Changing a Nanobody Against a Bacterial DUF2442 Protein

The target is a bacterial DUF2442 domain-containing protein: MPISAIARDPTAVEVTVTDDRLVVVLADGREIAAPLVWFPRLIEASAEARGNWRLIGRGQGIHWPDIDEDVSVASLLKAS

The starting binder is a nanobody of 121 residues: QVQLQESGGGLVQAGGSLRLSCAASGRISSDYVFGWFRQAPGTEREFVAAITLRTGSTYYADSVKGRFTISIDKAKNTVYLQMNSLKPEDTAVYYCAAKDPYDSDLDDIYWGQGTQVTVSS

A model of the two together, with the target as the first chain:
């Protein structure tokens, strides 16, 4: 991937919820993470609900339908 | 908007204790999460402890579990960090932070100005 053209593509392509972090891989190759404490609905959710995520807005956002949680990539970049 | 004011930092000998306070003002919903983060020179800011306003649930970094206690006085909108058994590696600027995880403008975490904690050996 061309570094300068993609270095500013903050589009999510993969999402992982660990025991203590929300981790998102971006199309420009960055991996960003935020403390899970900022996302109480995810903390309280089952592993199945945590894993049931969908990209929205062509990857500008992430939605968990089981818990009605939305997270924007822009907000994760500010939080990281 | 929320404003945060930390106090209680200072110089303390290893093994000692300090209690940090963070007075919060402004519009605070029951969904807010409050936290303490710290940053030593040449390092990234790291998570220390957090508390949810709704449930009072607490979360700690492994490096501080058993030594630090976060709490909140809802009547005063003040978050505390009781730091016991302090070690030189706890030396850092400690920042209070607050976030409403469900506000549509959730891009922003509110940060205090920071308070210096220095633990001498």
């Amino acid at each position: 991937m061309p570094i300068s053209a993609i270095a500013r593509d903050p589009t999510a392509v993969e999402v992982t919820v660990t025991d203590d972090r929300l981790v998102v891989v971006l199309a420009d190759g960055r991996e960003i993470a935020a403390p899970l404490v900022w996302f109480p609905r995810l903390i309280e959710a089952s592993a199945e609900a945590r894993g049931n995520w969908r990209l929205i807005g062509r990857g500008q956002g992430i939605h968990w339908p089981d818990i009605d949680e939305d997270v924007s990539v822009a907000s994760l970049l500010k939080a990281s | 908007q929320v404003q945060l004011q930390e106090s209680g930092g200072g110089l303390v000998q290893a093994g000692g204790s300090l209690r940090l306070s963070c007075a919060a003002s402004g519009r605070i919903s029951s969904d807010y999460v409050f936290g303490w983060f710290r940053q030593a020179p040449g390092t990234e800011r790291e998570f220390v402890a957090a508390i949810t306003l709704r449930t009072g649930s607490t979360y700690y970094a492994d490096s501080v579990k058993g030594r630090f206690t976060i709490s909140i006085d809802k009547a005063k909108n003040t978050v505390y960090l009781q730091m016991n058994s302090l070690k030189p590696e706890d030396t850092a600027v400690y920042y209070c932070a607050a976030k409403d995880p469900y506000d549509s403008d959730l891009d922003d975490i509110y940060w205090g100005q920071g308070t210096q904690v220095t633990v001498s050996s």

The site takes in the target's largely helical stretch from Val37 to Glu44, strand residues Ala34, Pro35 and Glu69 to Val71, and helical Ser75, Leu76, Lys78 and Ala79. Numbering runs sequentially along each chain, without an antibody scheme. All structures, and all verdicts on whether binding rises, falls or holds, are computed rather than measured. Each variant changes the template, meaning the best nanobody so far.

What happens with Tyr59Asp + Asp107Gly + Ile109Thr? Predicted binding stays about the same, and the starting design remains the template. The changes replace a ring in CDR2 with an acid and take a charge and a hydrophobic side chain out of CDR3. Neither design can be placed reliably on the target, so contacts offer no explanation.

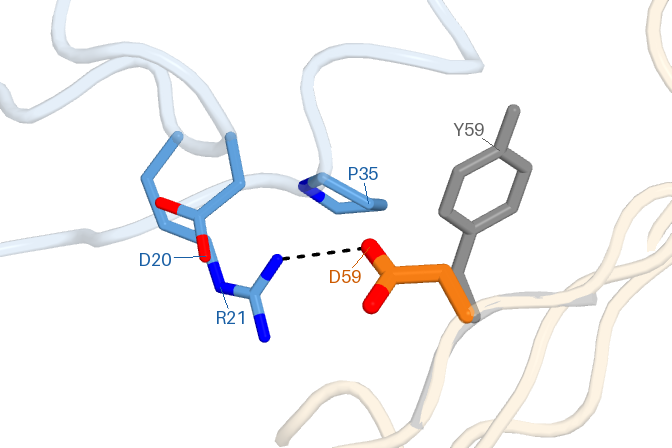
Tyr59Asp, with the old binder laid onto the new pose, shows the old side chain in gray, the new in orange, and target Asp20, Arg21 and Pro35 in blue. Dashes in these pictures mark polar contacts in a single prediction; the description keeps to bonds found in a majority of the models.

How does Val33Leu + Pro101Ala + Asp105Asn fare? It is predicted to bind better and becomes the template. A defined interface appears: Leu33 in CDR1 rests against target Val37 and Trp38, while in CDR3 Ala101 meets target Pro40 and Asn105 hydrogen-bonds to target Ser75. Leucine's longer reach may suit this hydrophobic patch, and losing proline may free the loop, but no single change can be credited.

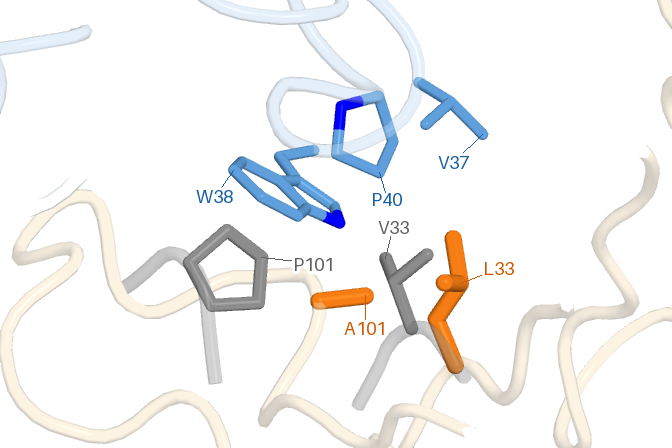
Val33Leu + Pro101Ala beside target Val37, Trp38 and Pro40.

What about Leu33Met + Asp107Glu? Expected affinity holds steady, and the template stays. Met33 keeps leucine's contacts and adds target Pro40. Glu107 preserves the salt bridge to target Lys78 and also lies against that side chain. Elsewhere, binder Tyr59 gains a hydrogen bond to target Glu44, while binder Leu106 loses target Leu76, so gains and losses may cancel.

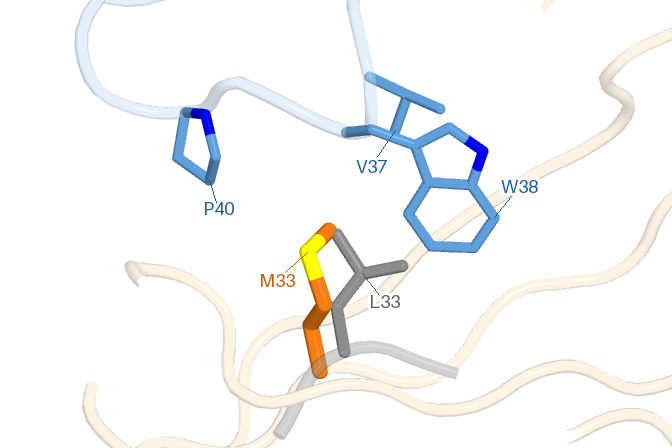
Leu33Met beside target Val37, Trp38 and Pro40.

What follows from Leu33Phe + Tyr59Phe? The modelled interface deteriorates sharply, and the variant is dropped. In the template, Leu33 touches target Val37 and Trp38, and Tyr59 touches target Ile43; the variant has no dependable placement. A rigid ring may crowd a space that accepts leucine or methionine, though the lost tyrosine hydroxyl could also matter.

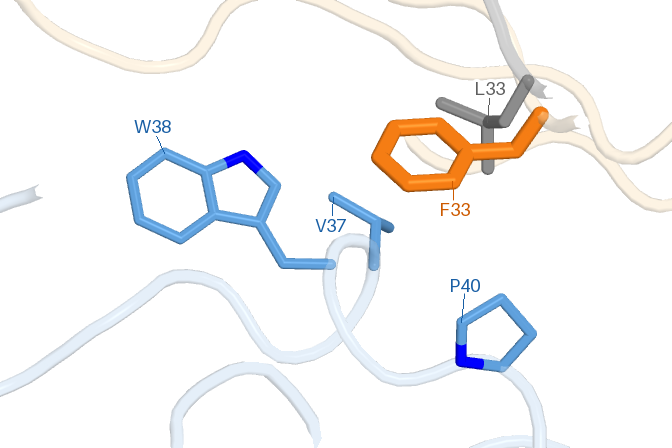
Leu33Phe with target Val37, Trp38 and Pro40.

What does Lys99Thr do on its own? It is predicted to bind far worse and is not kept. Lys99 in CDR3 lies along target Trp38 and hydrogen-bonds to its backbone. Threonine is probably too short to supply both the hydrocarbon surface and the distant donor, and the binder's position becomes uncertain.

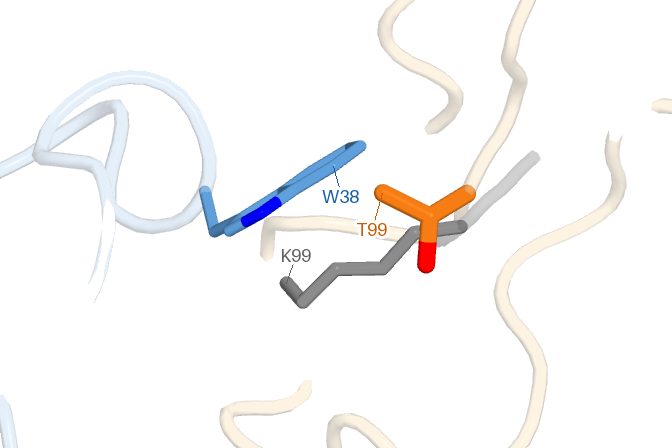
Lys99Thr next to target Trp38.

Where does Asn105Thr + Ile109His lead? The pair is expected to reduce affinity, so the template stands. Asn105 bonds to target Ser75 and Ile109 presses on target Trp38, whereas the variant yields no trustworthy arrangement. The more polar histidine may be a poorer neighbor for tryptophan, or threonine may miss the hydrogen bond.

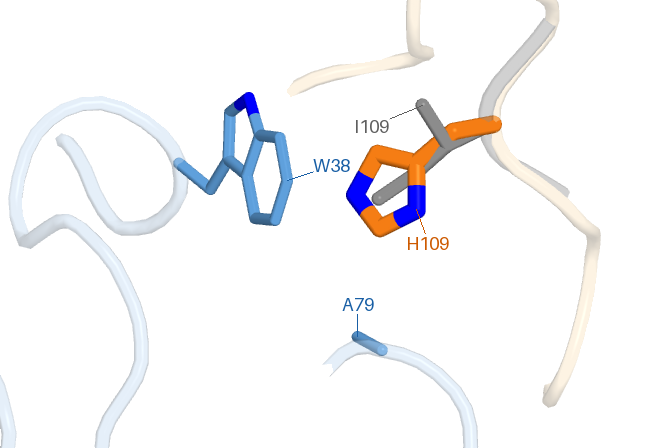
Ile109His near target Trp38 and Ala79, with the variant laid onto the earlier design's pose.

And Asp100Leu? The modelled interface improves, making this the template. Neither side chain at this CDR3 position touches the target consistently. Nearby, however, binder Tyr102 now meets target Pro40 and hydrogen-bonds through its backbone to target Arg41, although binder Leu106 loses target Leu76. The benefit seems indirect, perhaps because removing the charge lets the loop settle differently.

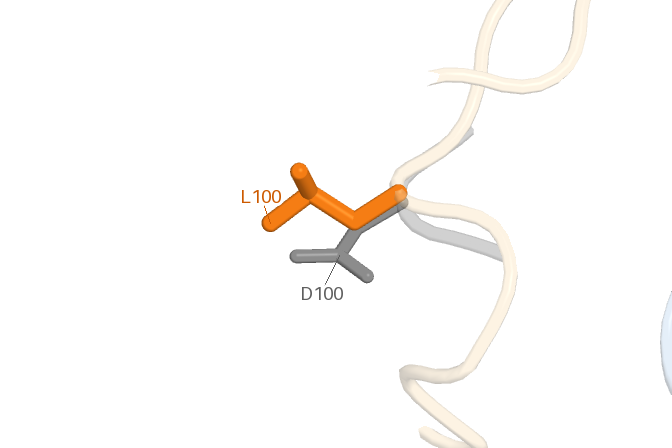
Asp100Leu, with no target residue close enough to draw.

How does the binder respond to Lys99Trp + Leu106Ser + Asp107Glu? It is predicted to bind much worse, and the changes are discarded. In the template, Lys99 holds target Trp38, and Leu106 nestles among target Trp38, Phe39 and Ala79, its backbone bonded to Ser75. No reliable pose survives. Since glutamate at 107 can still pair with target Lys78, the bulky tryptophan and small polar serine are the likelier causes.

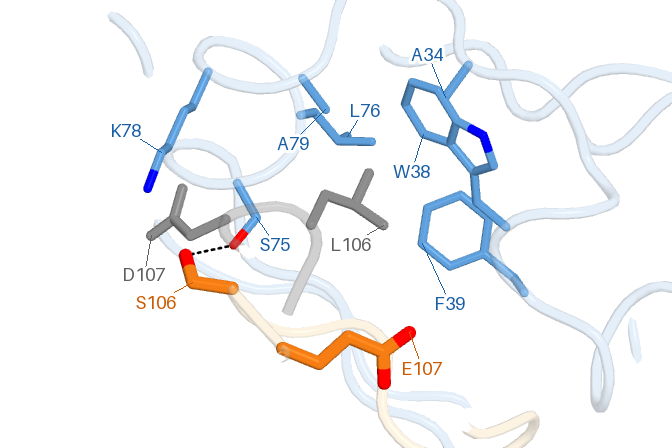
Leu106Ser + Asp107Glu among target residues including Trp38, Phe39, Lys78 and Ala79.

What is the effect of Tyr32Phe? Predicted binding is essentially unchanged, and the template keeps tyrosine. Unlike its CDR1 neighbor Leu33, this residue makes no lasting target contact with either ring, so the hydroxyl appears dispensable.

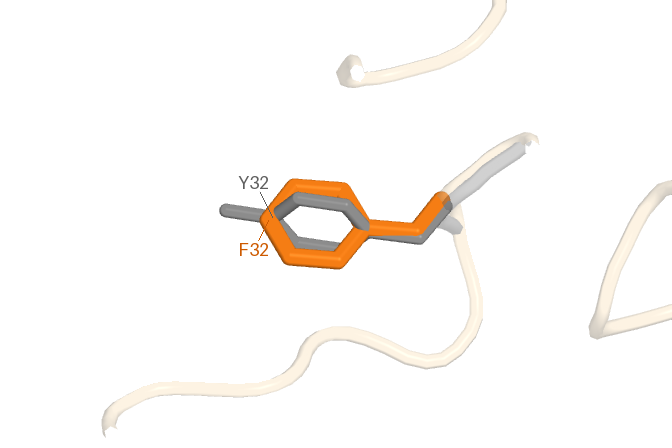
Tyr32Phe, with no target residue within drawing range.

What comes of Asp107Glu + Asp108Asn? Together they are expected to enhance affinity, and both enter the template. Glu107 still leans on target Lys78, though without the salt bridge, and position 108 has no steady partner before or after. Binder Leu106 regains target Leu76, while Leu33 loses target Val37 and Tyr102 loses its bond to target Arg41. These contacts do not readily explain the gain. Removing the charge at 108 may help, but that change is not tested alone.

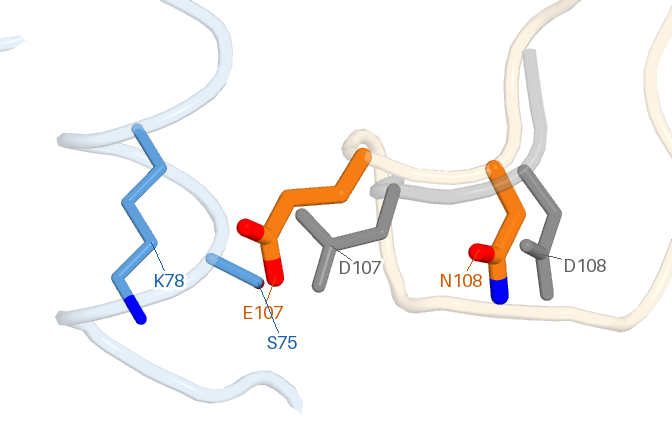
Asp107Glu + Asp108Asn near target Ser75 and Lys78.

How about Ser29Thr + Thr55Ser + Ser57Thr? The modelled interface is about as good as before, and the template is retained. Each change adds or removes a methyl group in CDR1 or CDR2, at positions that engage no target residue steadily in either form.

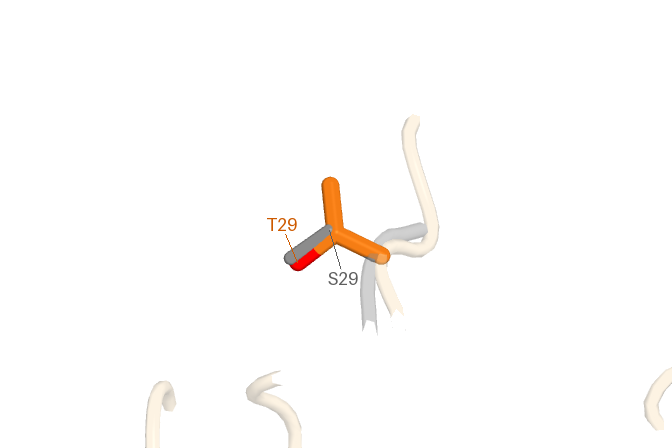
Ser29Thr, with no target residue near enough to show.

What results from Tyr102Trp + Ser104Leu? This variant is predicted to bind far worse, so the template keeps both CDR3 residues. There, Tyr102 rests on target Pro40 and Arg41, while Ser104 hydrogen-bonds to target Glu69 and the backbone of target Asp70. With the changes, the binder can no longer be placed reliably. Leucine's side chain cannot make those hydrogen bonds and probably sits poorly beside an acidic strand, and tryptophan may be too large for tyrosine's place, but the two effects cannot be separated.

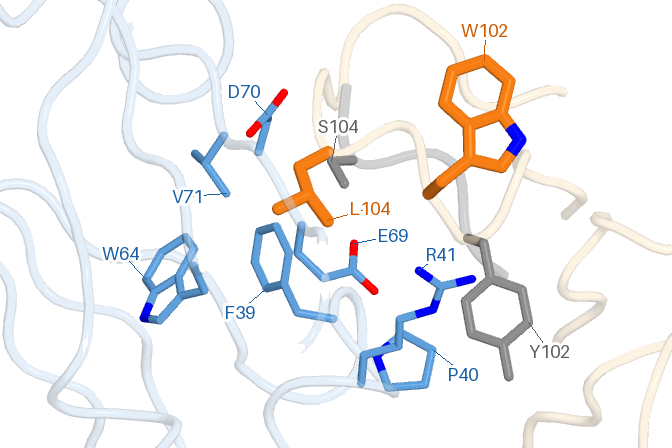
Tyr102Trp + Ser104Leu among target residues including Pro40, Arg41, Glu69 and Asp70.

What if Thr55Ser is made alone? Expected affinity stays level, and threonine remains. Neither residue has a regular partner on the target, which fits the indifference to a methyl group here.

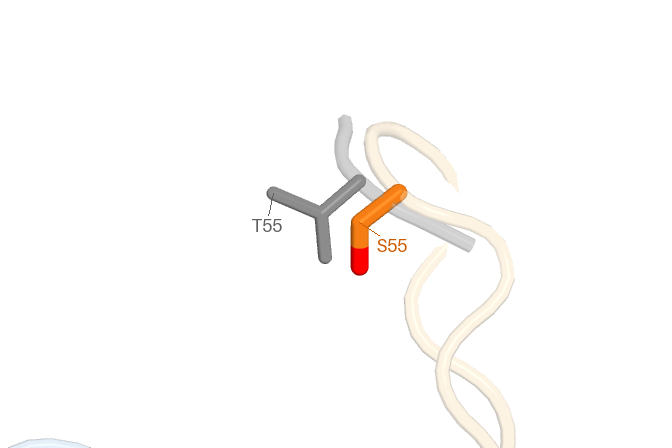
Thr55Ser, with the target too distant to draw.

What does Tyr32Phe + Ser57Thr + Leu100Val bring? It is predicted to bind about equally well and is not carried forward. None of these positions holds a target contact before or after, though binder Leu106 slips from target Leu76. Valine's adequacy at 100 suggests that replacing aspartate matters more than leucine's exact shape.

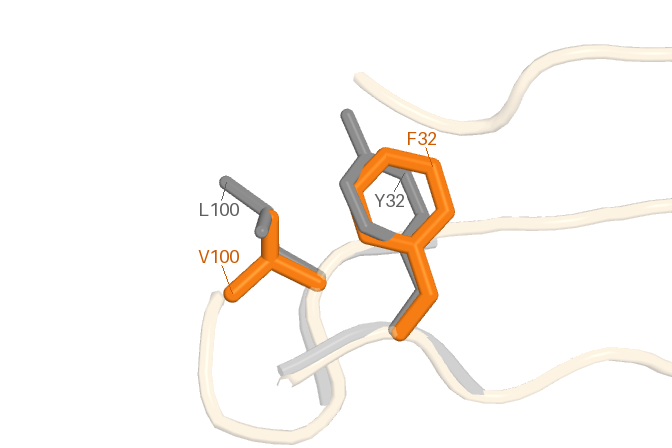
Tyr32Phe + Leu100Val, with no target residue close enough to appear.

How does Ala97Leu + Lys99Arg turn out? The pair is expected to reduce affinity greatly, leaving the template in place. Both original CDR3 residues sit against target Trp38, and the variant cannot be positioned with confidence. Leucine may overfill alanine's space, and arginine's broad tip, despite its matching charge, may not reproduce lysine's hydrogen bond to the target backbone.

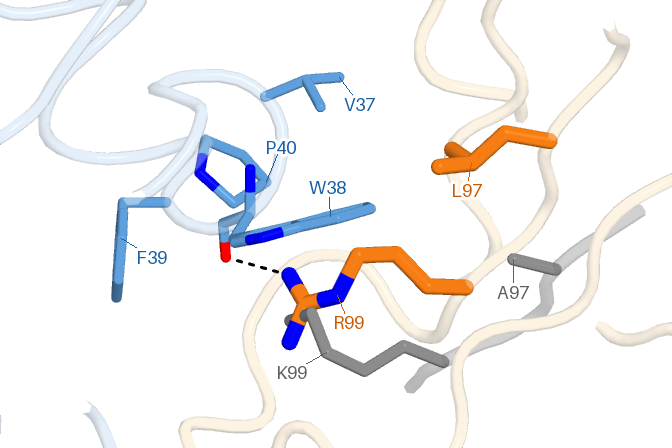
Ala97Leu + Lys99Arg beside target Val37, Trp38, Phe39 and Pro40.

And what of Tyr59Leu + Asn105Tyr + Leu106Gly? The modelled interface deteriorates severely, and the variant is set aside. In the template, Tyr59 covers target Val37 and Ile43, Asn105 only grazes target Ser75, and Leu106 fits against target Trp38, Phe39 and Leu76. The variant has no convincing pose. Glycine removes that leucine's packing surface entirely, but the lost ring at 59 and added bulk at 105 may share the blame.

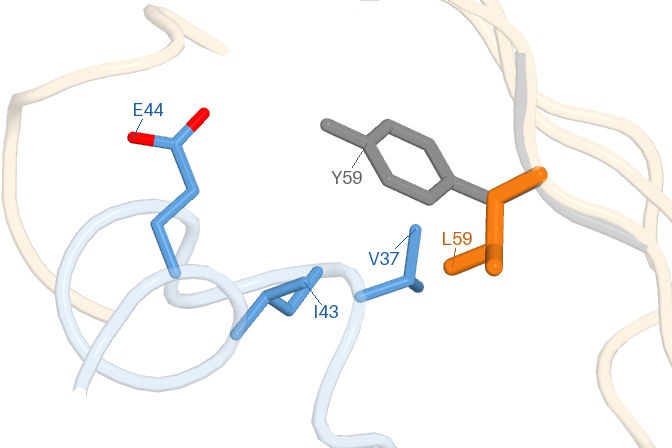
Tyr59Leu near target Val37, Ile43 and Glu44, with the variant laid onto the earlier design's pose.

The best design carries Val33Leu + Asp100Leu + Pro101Ala + Asp105Asn + Asp107Glu + Asp108Asn. It is predicted to bind far better than the start, with moderate confidence in its modelled interface. Its sequence is: QVQLQESGGGLVQAGGSLRLSCAASGRISSDYLFGWFRQAPGTEREFVAAITLRTGSTYYADSVKGRFTISIDKAKNTVYLQMNSLKPEDTAVYYCAAKLAYDSNLENIYWGQGTQVTVSS

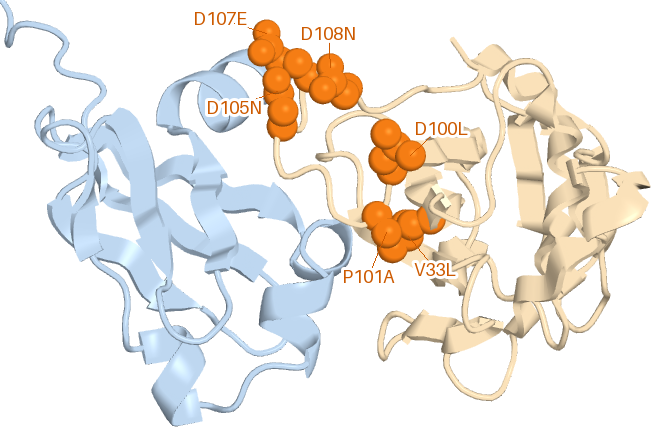
The final complex, with the target pale blue, the binder pale orange, and side chains that differ from the start as orange spheres.

What, then, does this target want? The predictions favor a binder that surrounds target Trp38, using a flexible hydrophobic residue at 33, small Ala97, hydrophobic Leu106 and Ile109, framework Phe37 and Trp111, and Lys99, whose long chain both packs and donates a hydrogen bond. Around this center, the binder's aromatic Phe47 and Tyr59 cover target Val37, Tyr102 rests on target Pro40 and Arg41, small polar Ser104 bonds to target Glu69 and Asp70, and Glu107 meets target Lys78. The predictions also favor leucine or valine over aspartate at 100, and possibly a neutral residue at 108, while conservative changes at 29, 32, 55 and 57 make little difference. They argue against shortening Lys99 and, less certainly because the changes come in groups, against extra bulk at 33, 97, 102 or 104 and small or polar replacements at 106 and 109.